Scientist: The target is a zinc-binding dehydrogenase from Pseudomonadota, possibly just one domain of it, and the binder is a nanobody. Both are numbered sequentially along the chain, with no antibody numbering scheme.

Target sequence: MRTSADAVSRNTSKRIFATILTKGLTAWMAINAMAKPGEGDHALVQGASGGVGNLLARWLRARGITVIGTGSQRKLADLEQAVDHAFAYETVALDEHIRTLAPNGVDIVYELVGATTFATTLGVIRDGGTIAVIGAASGGAAIDETGLSRRGIRLVRGSTGQHVTKDNLQAAADEVFDAWRNGVFGTVSARKYPLPEAQLAHADILERRGDGPTVLVP

Starting nanobody: QVQLVESGGGLVQAGGSLRLSCAASGRTDGVLEYGWFRQAPGKERDIVAAISMLSGRTYYADSVKGRFTISRDNAKNTVYLQMNSLKPEDTAVYYCNALYLVSRGARTRYSWGQGTQVTVSS

The predicted pose of the binder on its target:
């Protein structure tokens, strides 16, 4: 017979995982469908202090990728937990400092911010690298695709609905769950609040697939 | 491990000038960038000026261009903000910061001073 404390703990864990799953599927899409990093790569995550960017940065690090991340100055403590090299957006010579860490440029940029960060992205992406456009928290960037093509830079766009299909949804969700269970996402108390594994993941995934309007479930 | 101490703030009449100093100590050879920020009452902390230690490239907020100058004395490990033609809207606490490498290429960090008050009266 379960106690009241056990029931509360299970319900809390379900809510924590449900909150992460949508963002985790977006991070999965970024890494596996849009721009898969290679061993030894440097990746820049524009917008890594919270939300999708934080999960993405932590997951890249767990895969052995060197991660440079940007975020607001006031979120630097969270950013520093998620990346190897943290920079505030307020850093004005950011392109120069990133080039100190990656002299030939970074191999991949995961762009979640858009308009306010894209000039830096262009300055630090290596020729032949990949830019994955996942979000536009500061508005859409004006992108000179011809200029990118001349540098051999691949520009990949898309939403979760385009890259997470019925054929791969369960595998993607299982990977998000495994990452969460193994503490990859850090600040989520996965080890403190373990979830009933398959049942929650199946239900939440089927109901929340895609980037369409989000319906909150209390 | 970079410590920063600001000085040179005070009360000045509109149209006047002040020079702020930021004395850096500790492992300053790893500093990549120094900056000046300010926080007016009820407002968030905003960038004012910055200087790259790699290239000497400078930045100025639009509100201070032509009036403020950031500079550095490497021998003294000191960064300056020369503020001319001061206006009442320049009233704020001014903070120095430094972006630096903790060890060779391992991690980056930001360090902040305690701040110095600048008050510009009409």
């Amino acid at each position: 017979m379960r106690t009241s404390a056990d029931a509360v703990s299970r319900n809390t864990s379900k809510r924590i995982f449900a909150t992460i799953l949508t963002k985790g599927l977006t991070a999965w899409m970024a890494i596996n469908a849009m721009a898969k990093p290679g061993e030894g790569d440097h990746a820049l995550v524009q917008g890594a202090s919270g939300g999708v960017g934080n999960l993405l940065a932590r997951w890249l690090r767990a895969r052995g990728i060197t991660v440079i991340g940007t975020g607001s100055q006031r979120k630097l403590a969270d950013l520093e937990q998620a990346v190897d090299h943290a920079f505030a957006y307020e850093t004005v010579a950011l392109d120069e400092h990133i080039r100190t860490l990656a002299p030939n440029g970074v191999d991949i940029v995961y762009e979640l911010v858009g308009a306010t960060t894209f000039a830096t992205t262009l300055g630090v992406i290596r020729d032949g690298g990949t830019i994955a456009v996942i979000g536009a928290a500061s508005g859409g960037a004006a992108i000179d695709e011809t200029g990118l093509s001349r540098r051999g830079i691949r520009l990949v766009r898309g939403s979760t609905g385009q890259h997470v299909t019925k054929d791969n949804l369960q595998a993607a969700a299982d990977e998000v769950f495994d990452a969460w269970r193994n503490g990859v996402f850090g600040t989520v108390s996965a080890r403190k609040y373990p979830l009933p594994e398959a049942q929650l993941a199946h239900a939440d995934i089927l109901e929340r697939r895609g980037d369409g309007p989000t319906v909150l479930v209390p | 491990q970079v410590q920063l101490v600001e000085s040179g703030g005070g009360l000045v009449q509109a149209g006047g000038s002040l020079r702020l100093s930021c004395a850096a100590s500790g492992r300053t050879d790893g500093v990549l960038e120094y900056g000046w920020f300010r926080q007016a009452p009820g407002k968030e902390r905003d960038i004012v000026a910055a200087i790259s230690m790699l290239s000497g490239r400078t930045y100025y907020a639009d509100s201070v261009k032509g009036r403020f100058t950031i500079s550095r004395d490497n021998a003294k490990n000191t960064v300056y903000l020369q503020m001319n033609s001061l206006k009442p809207e320049d009233t704020a606490v001014y903070y120095c910061n430094a972006l630096y490498l903790v060890s060779r290429g391992a991690r980056t960090r930001y360090s902040w001073g305690q701040g110095t008050q600048v008050t510009v009266s009409s």

Where does it sit?

Colleague: It covers a strand of the target, H85 to A88, the following loop, and the helix carrying E96 and H97. CDR3 lies by the strand, while CDR1 and CDR2 face the loop and helix. All structures and outcomes here are computed, with each effect judged by comparing predicted interfaces, so nothing is measured. Each variant is made from, and compared with, the best design so far, the incumbent.

Scientist: In CDR3, L99 rests against the target's F87 and H97. What does L99I do?

Colleague: It is predicted to improve binding, so I99 is carried forward. Isoleucine keeps F87 and lets go of H97, while the binder's E33 gains contact with the target's V92 and its L101 meets the target's own L101. Branching nearer the backbone may let this hydrophobic patch settle better.

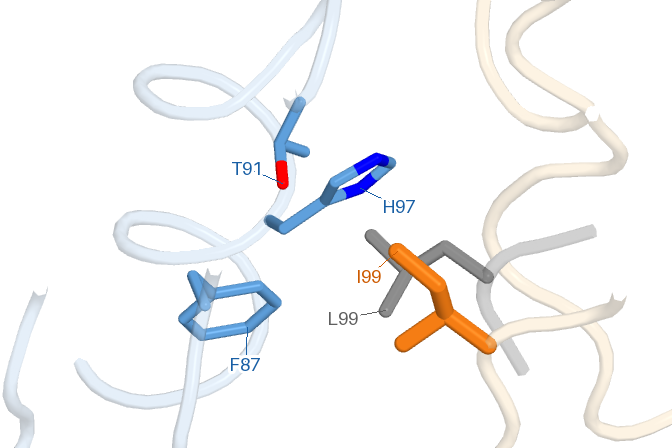
L99I near the target's F87, T91 and H97, with the old side chain gray, the new one orange and target residues blue. Only one of the repeated predictions is pictured each time, with dashes for its possible hydrogen bonds; a bond that most other predictions lack is treated as absent in the text.

Scientist: L32 in CDR1 leans on the target's H97. How about L32R?

Colleague: That mutation is predicted to impair binding, and leucine stays. Arginine still reaches H97, but the binder's I99 shifts off F87 and its T108 loses a hydrogen bond to the target's A86 backbone. A long, charged side chain may disturb the neighboring hydrophobic contacts.

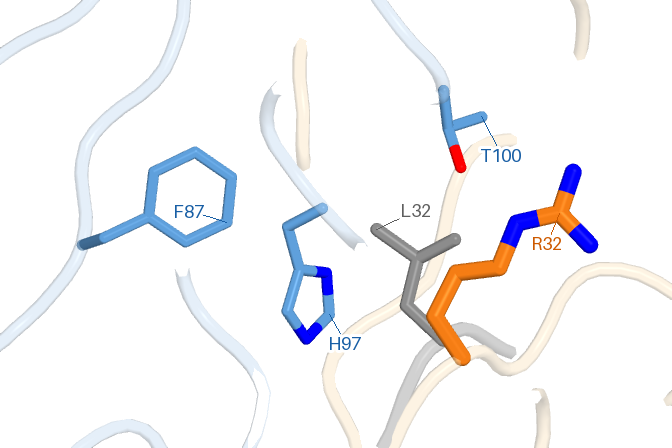
L32R with the target's F87, H97 and T100.

Scientist: I51 in CDR2 only grazes the target's V92. What about I51Y?

Colleague: The variant is predicted to impair binding and is dropped. Tyrosine makes no more of V92 than isoleucine does, and the binder's T108 loses a backbone hydrogen bond to H85. The local contacts don't explain the result.

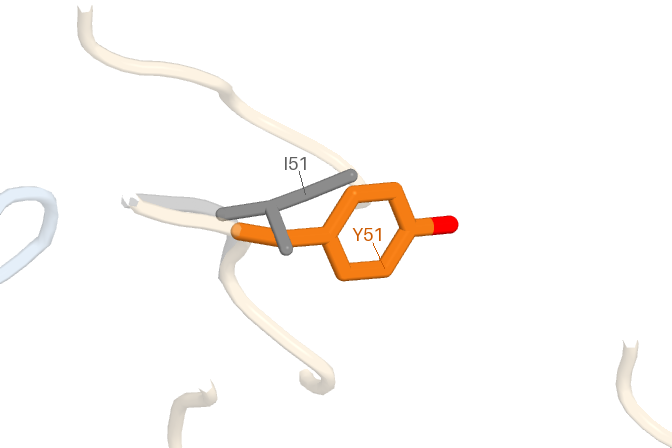
I51Y, with no target residue close enough to draw.

Scientist: Take L101M with T108N, both in CDR3. The binder's L101 touches the target's L101, and T108 lies against H85, hydrogen bonding to it and to the A86 backbone.

Colleague: Together they are predicted to impair binding, so neither is kept. Methionine preserves the leucine contact. Asparagine keeps the A86 bond and touches F87, but gives up H85, and the binder's I99 leaves F87. A looser fit along the strand could be responsible, though the two mutations can't be separated.

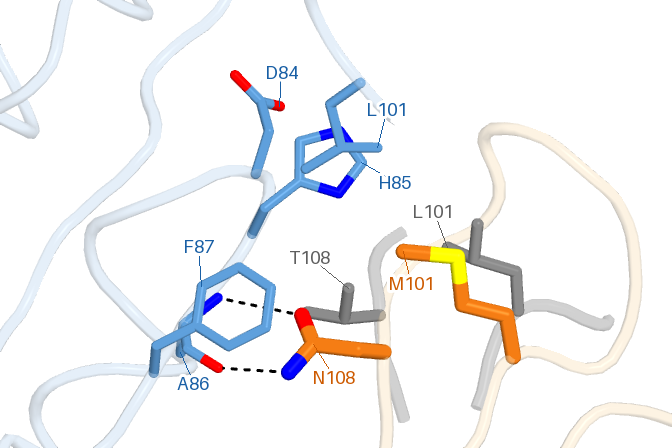
T108N and L101M beside the target's D84 to F87 and L101.

Scientist: Suppose L32F replaces the leucine next to the target's H97, and T108R replaces the threonine at H85 and A86.

Colleague: This pair is predicted to impair binding severely, and the incumbent stands. The nanobody can't be placed on the target with any confidence, so there are no new contacts to interpret. Both replacements are bulkier, which makes crowding a possible cause.

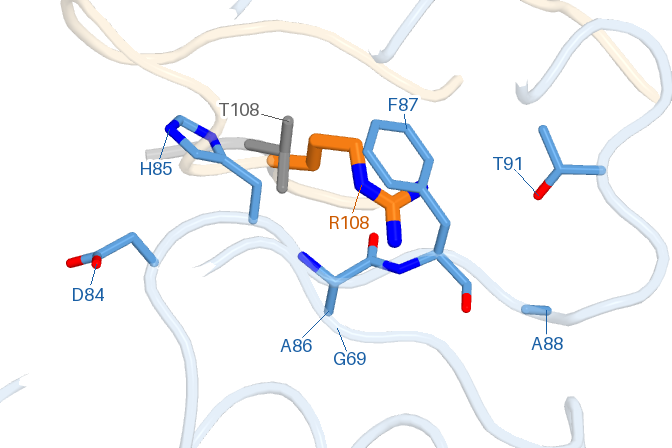
T108R laid onto the earlier design's pose, near target residues including H85, A86 and F87.

Scientist: What about L101Y with T108I, changing the leucine that meets the target's L101 and the threonine on its strand?

Colleague: They are predicted to impair binding greatly and are discarded. Tyrosine merely brushes the target's T100. Isoleucine touches F87 but makes none of threonine's hydrogen bonds, and the binder's I99 loses F87. Isoleucine is branched like threonine but lacks its hydroxyl, which may matter beside a strand's exposed backbone.

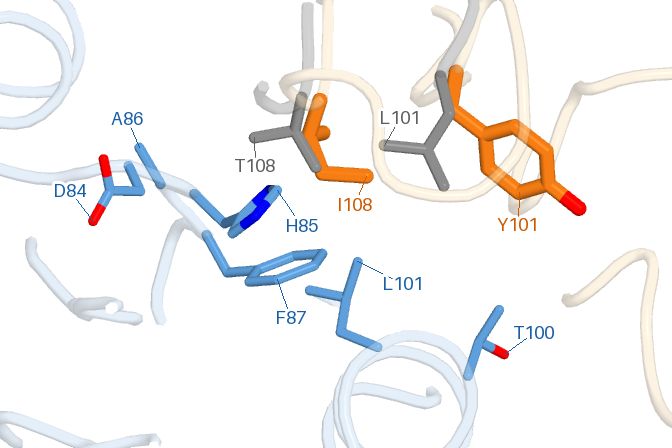
T108I and L101Y with the target's D84 to F87, T100 and L101.

Scientist: L54 in CDR2 sits against the target's E96, and A106 in CDR3 hardly reaches H85. What do L54K and A106R do together?

Colleague: They are predicted to improve binding, and both join the incumbent. K54 only skims E96 and T100, while the R106 backbone hydrogen bonds to H85. The binder's Y110 gains hydrogen bonds with E80 and A88. Added positive charge may suit this acidic surface, although neither new residue forms a salt bridge.

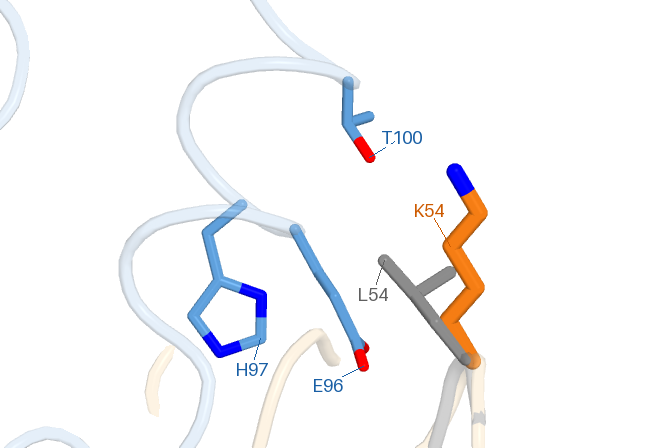
L54K near the target's E96, H97 and T100.

Scientist: Consider K54E, I99L, R106L and Y110H. K54 is near the target's E96, I99 touches F87, and R106 bonds to H85. In CDR3, Y110 lies against L76 and hydrogen bonds with E80 and the backbone of A86 and A88.

Colleague: The combination is predicted to impair binding sharply, so none of it stays. E54 hydrogen bonds to H97 and T100 but puts a negative charge beside E96. H110 keeps L76 and E80 while losing both strand bonds. L99 touches F87 and H97, and L106 keeps the backbone bond. Charge repulsion may contribute, as may undoing the earlier gain at position 99.

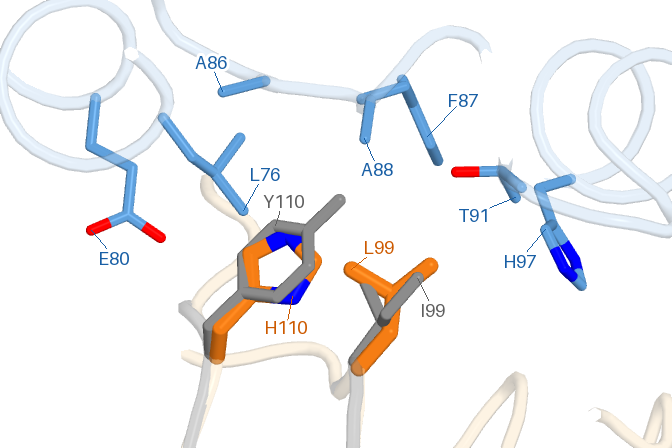
Y110H and I99L among target residues including L76, E80, F87 and H97.

Scientist: And L32I, I99V, L101R and Y110F? L32 touches the target's F87 and H97, I99 touches F87, the binder's L101 grazes the target's L101, and Y110 spans L76, E80 and the strand.

Colleague: That variant is predicted to impair binding heavily and is set aside. I32 retains only H97, and neither V99 nor R101 holds a lasting contact. F110 moves to Q73, A88 and E90 without tyrosine's hydrogen bonds, and the binder's R107 loses its bond to the E80 backbone. Uncovering F87 plausibly hurts, but no single mutation can be blamed.

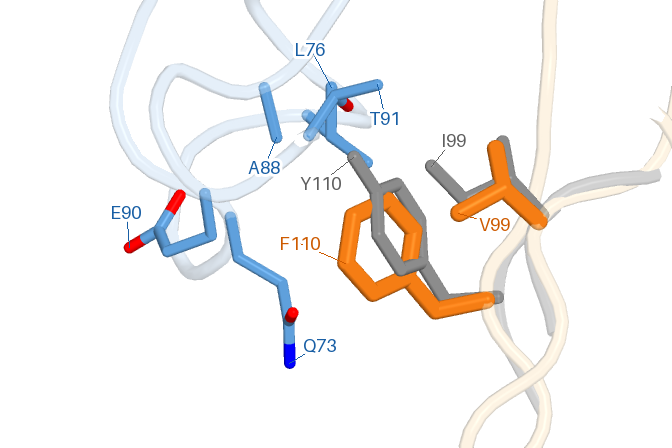
Y110F and I99V near the target's Q73, L76, A88, E90 and T91, with the old binder laid onto the new pose.

Scientist: R104 in CDR3 makes no consistent contact with the target. What happens with R104S?

Colleague: Predicted binding is essentially unchanged, and the incumbent keeps arginine. Serine doesn't engage the target either, so this position probably contributes little.

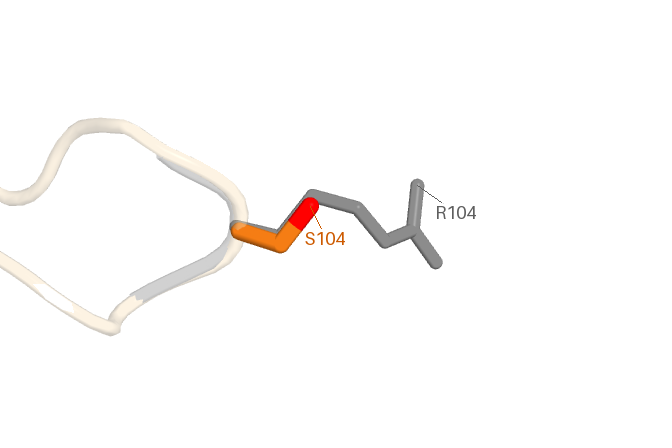
R104S, with no target residue near enough to show.

Scientist: Take M53V in CDR2 with L101V, V102T and R109L in CDR3. M53 and V102 have no stable contacts, L101 grazes the target's L101, and R109 just reaches its E80.

Colleague: This set is predicted to improve binding and becomes the incumbent. L109 now rests against E80, while the other new residues make little or no contact. The binder's T108 pairs backbone to backbone with A86, R107 bonds to the V83 backbone, and I99 adds T91, though R106 and Y110 each lose a hydrogen bond. CDR3 may sit better along the strand, but the credit belongs to the group.

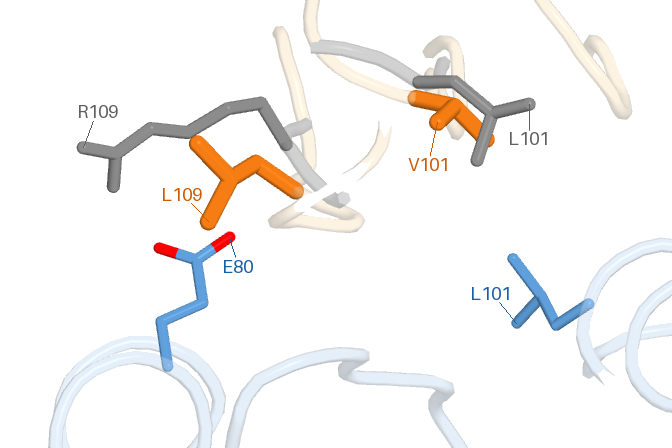
R109L and L101V with the target's E80 and L101.

Scientist: What about S55K with Y110V? S55 in CDR2 hydrogen bonds to the target's E96. Y110 now lies against L76 and F87 and hydrogen bonds with E80, A88 and T91.

Colleague: They are predicted to impair binding by a wide margin, and both are dropped. K55 still meets E96, but without a salt bridge. Valine scarcely reaches L76 and E80, and the binder's framework residues F37 and I47 lose Q73 and E90. Valine may be too small to fill the ring's space, though its effect isn't isolated.

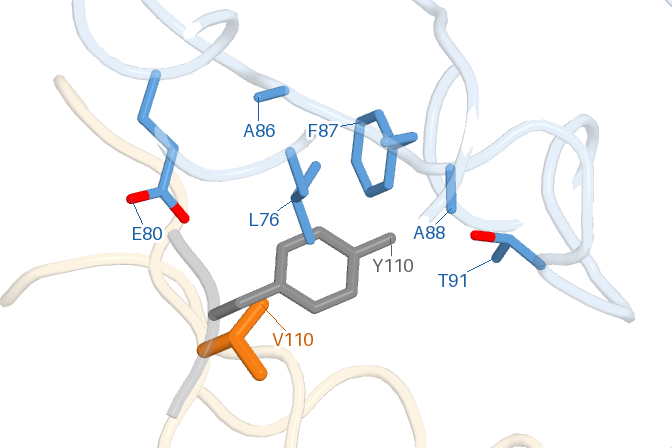
Y110V beside the target's L76, E80, A86 to A88 and T91.

Scientist: R106 now only brushes the target's D84 and H85. How does R106M fare?

Colleague: It is predicted to leave binding about the same, so R106 remains. Methionine brushes the same residues, suggesting that a positive charge here adds little in this design.

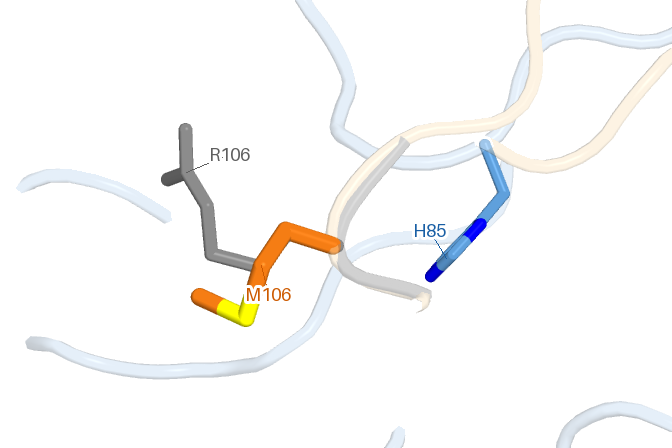
R106M next to the target's H85.

Scientist: Suppose L109R and Y110F come together, replacing the leucine on the target's E80 and the tyrosine among L76, F87, A88 and T91.

Colleague: The pair is predicted to impair binding and isn't kept. Arginine makes only slight contact with E80, despite its opposite charge. Phenylalanine touches L76, E80 and A86 but forms no hydrogen bonds, and the binder's E33 loses its bonds to the V92 and A93 backbone. Either mutation could be unsettling the interface.

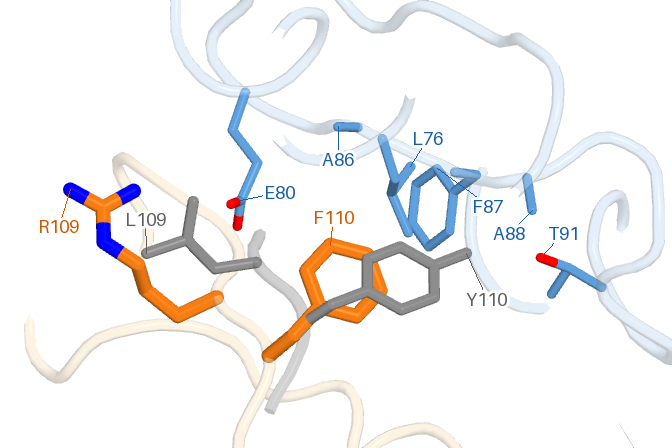
Y110F and L109R with the target's L76, E80, A86 to A88 and T91.

Scientist: R107 in CDR3 lies against the target's D84 and hydrogen bonds to the backbone of E80, V83 and D84, but sits near the like-charged R61. What does R107Q do?

Colleague: It is predicted to impair binding, so arginine stays. Glutamine loses those bonds and only skims D84 and H85. The binder's T108 also loses its pairing with A86, and L109 comes off E80. Arginine's long reach and multiple hydrogen bond donors seem to anchor CDR3, outweighing any repulsion from R61.

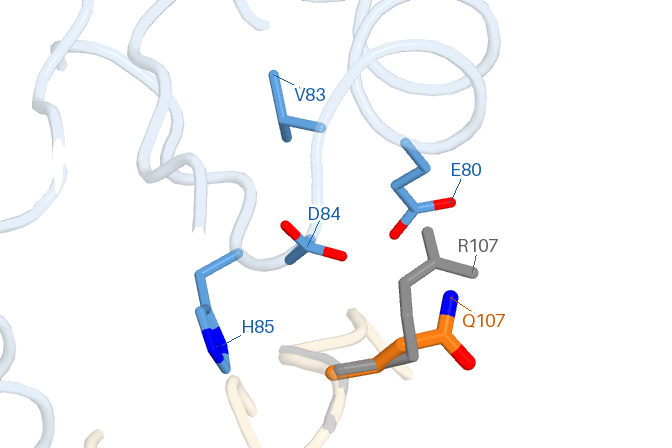
R107Q with the target's E80, V83, D84 and H85.

Scientist: What about Y110H alone, given tyrosine's contacts with the target's L76, E80, F87, A88 and T91?

Colleague: No real change in binding is predicted, and the incumbent keeps tyrosine. Histidine touches L76 and A86, keeps the backbone bond to E80 and adds a side-chain bond to it. That may offset losing A88 and T91, so a polar ring seems sufficient. It also suggests histidine wasn't the main problem in the earlier variant containing it, although the background differs.

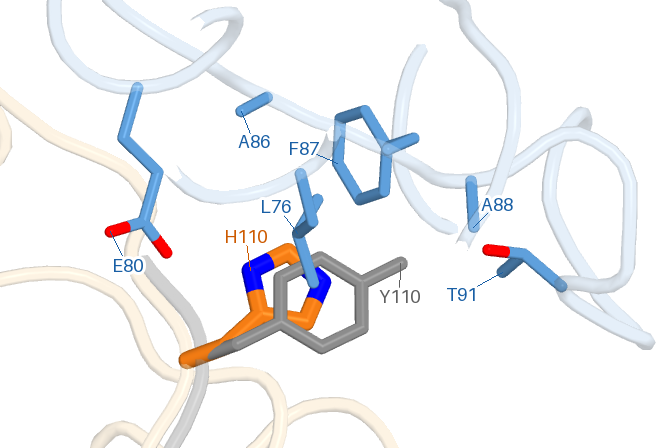
Y110H among the target's L76, E80, A86 to A88 and T91.

Scientist: R57 in CDR2 forms salt bridges with the target's D95 and E96, bonds to the V92 backbone and touches A93. What about R57I?

Colleague: Predicted binding stays about level, and R57 is retained. Isoleucine loses those interactions and only grazes V92 and E96, while the binder's K54 settles against E96. The salt bridges may be worth little because water competes for the charges.

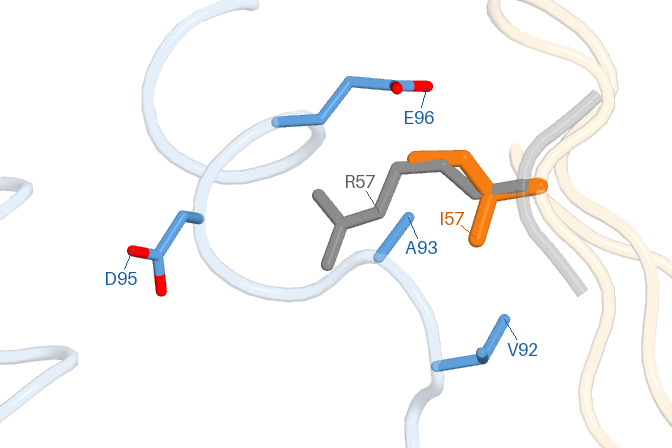
R57I with the target's V92, A93, D95 and E96.

Scientist: Which design comes out best overall?

Colleague: The one carrying M53V, L54K, L99I, L101V, V102T, A106R and R109L. It is predicted to improve binding greatly over the start, and its modelled interface is confident.

Final nanobody: QVQLVESGGGLVQAGGSLRLSCAASGRTDGVLEYGWFRQAPGKERDIVAAISVKSGRTYYADSVKGRFTISRDNAKNTVYLQMNSLKPEDTAVYYCNAIYVTSRGRRTLYSWGQGTQVTVSS

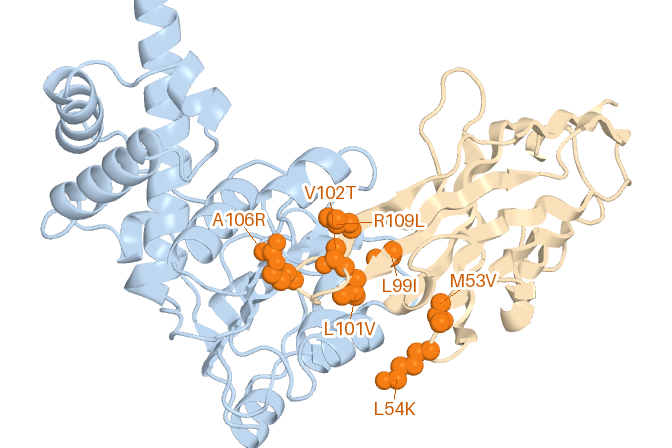
The whole final complex, target pale blue and binder pale orange, with side chains that differ from the start as orange spheres.

Scientist: So what does this target want from a binder?

Colleague: The predictions favor a CDR3 fastened along the target's E80 to A88 stretch. On the binder, that means arginine at 107 to reach the target's backbone and a polar ring, tyrosine or histidine, at 110. Threonine at 108 and leucine at 109 fit between them, though neither is tested alone. Around the target's F87 and H97, the predictions favor medium-sized aliphatic side chains, leucine at 32 and isoleucine at 99. The binder's E33 bonds to the V92 and A93 backbone, and S52 and S55 bond to E96, but their individual worth is unknown. Positions 57, 104 and 106 each tolerate a replacement for arginine.

The predictions disfavor arginine at 32, tyrosine at 51 and glutamine at 107. With less certainty, since these come only in combinations, they also argue against replacing T108, putting valine or phenylalanine at 110, or placing an acidic side chain at 54 beside the target's E96.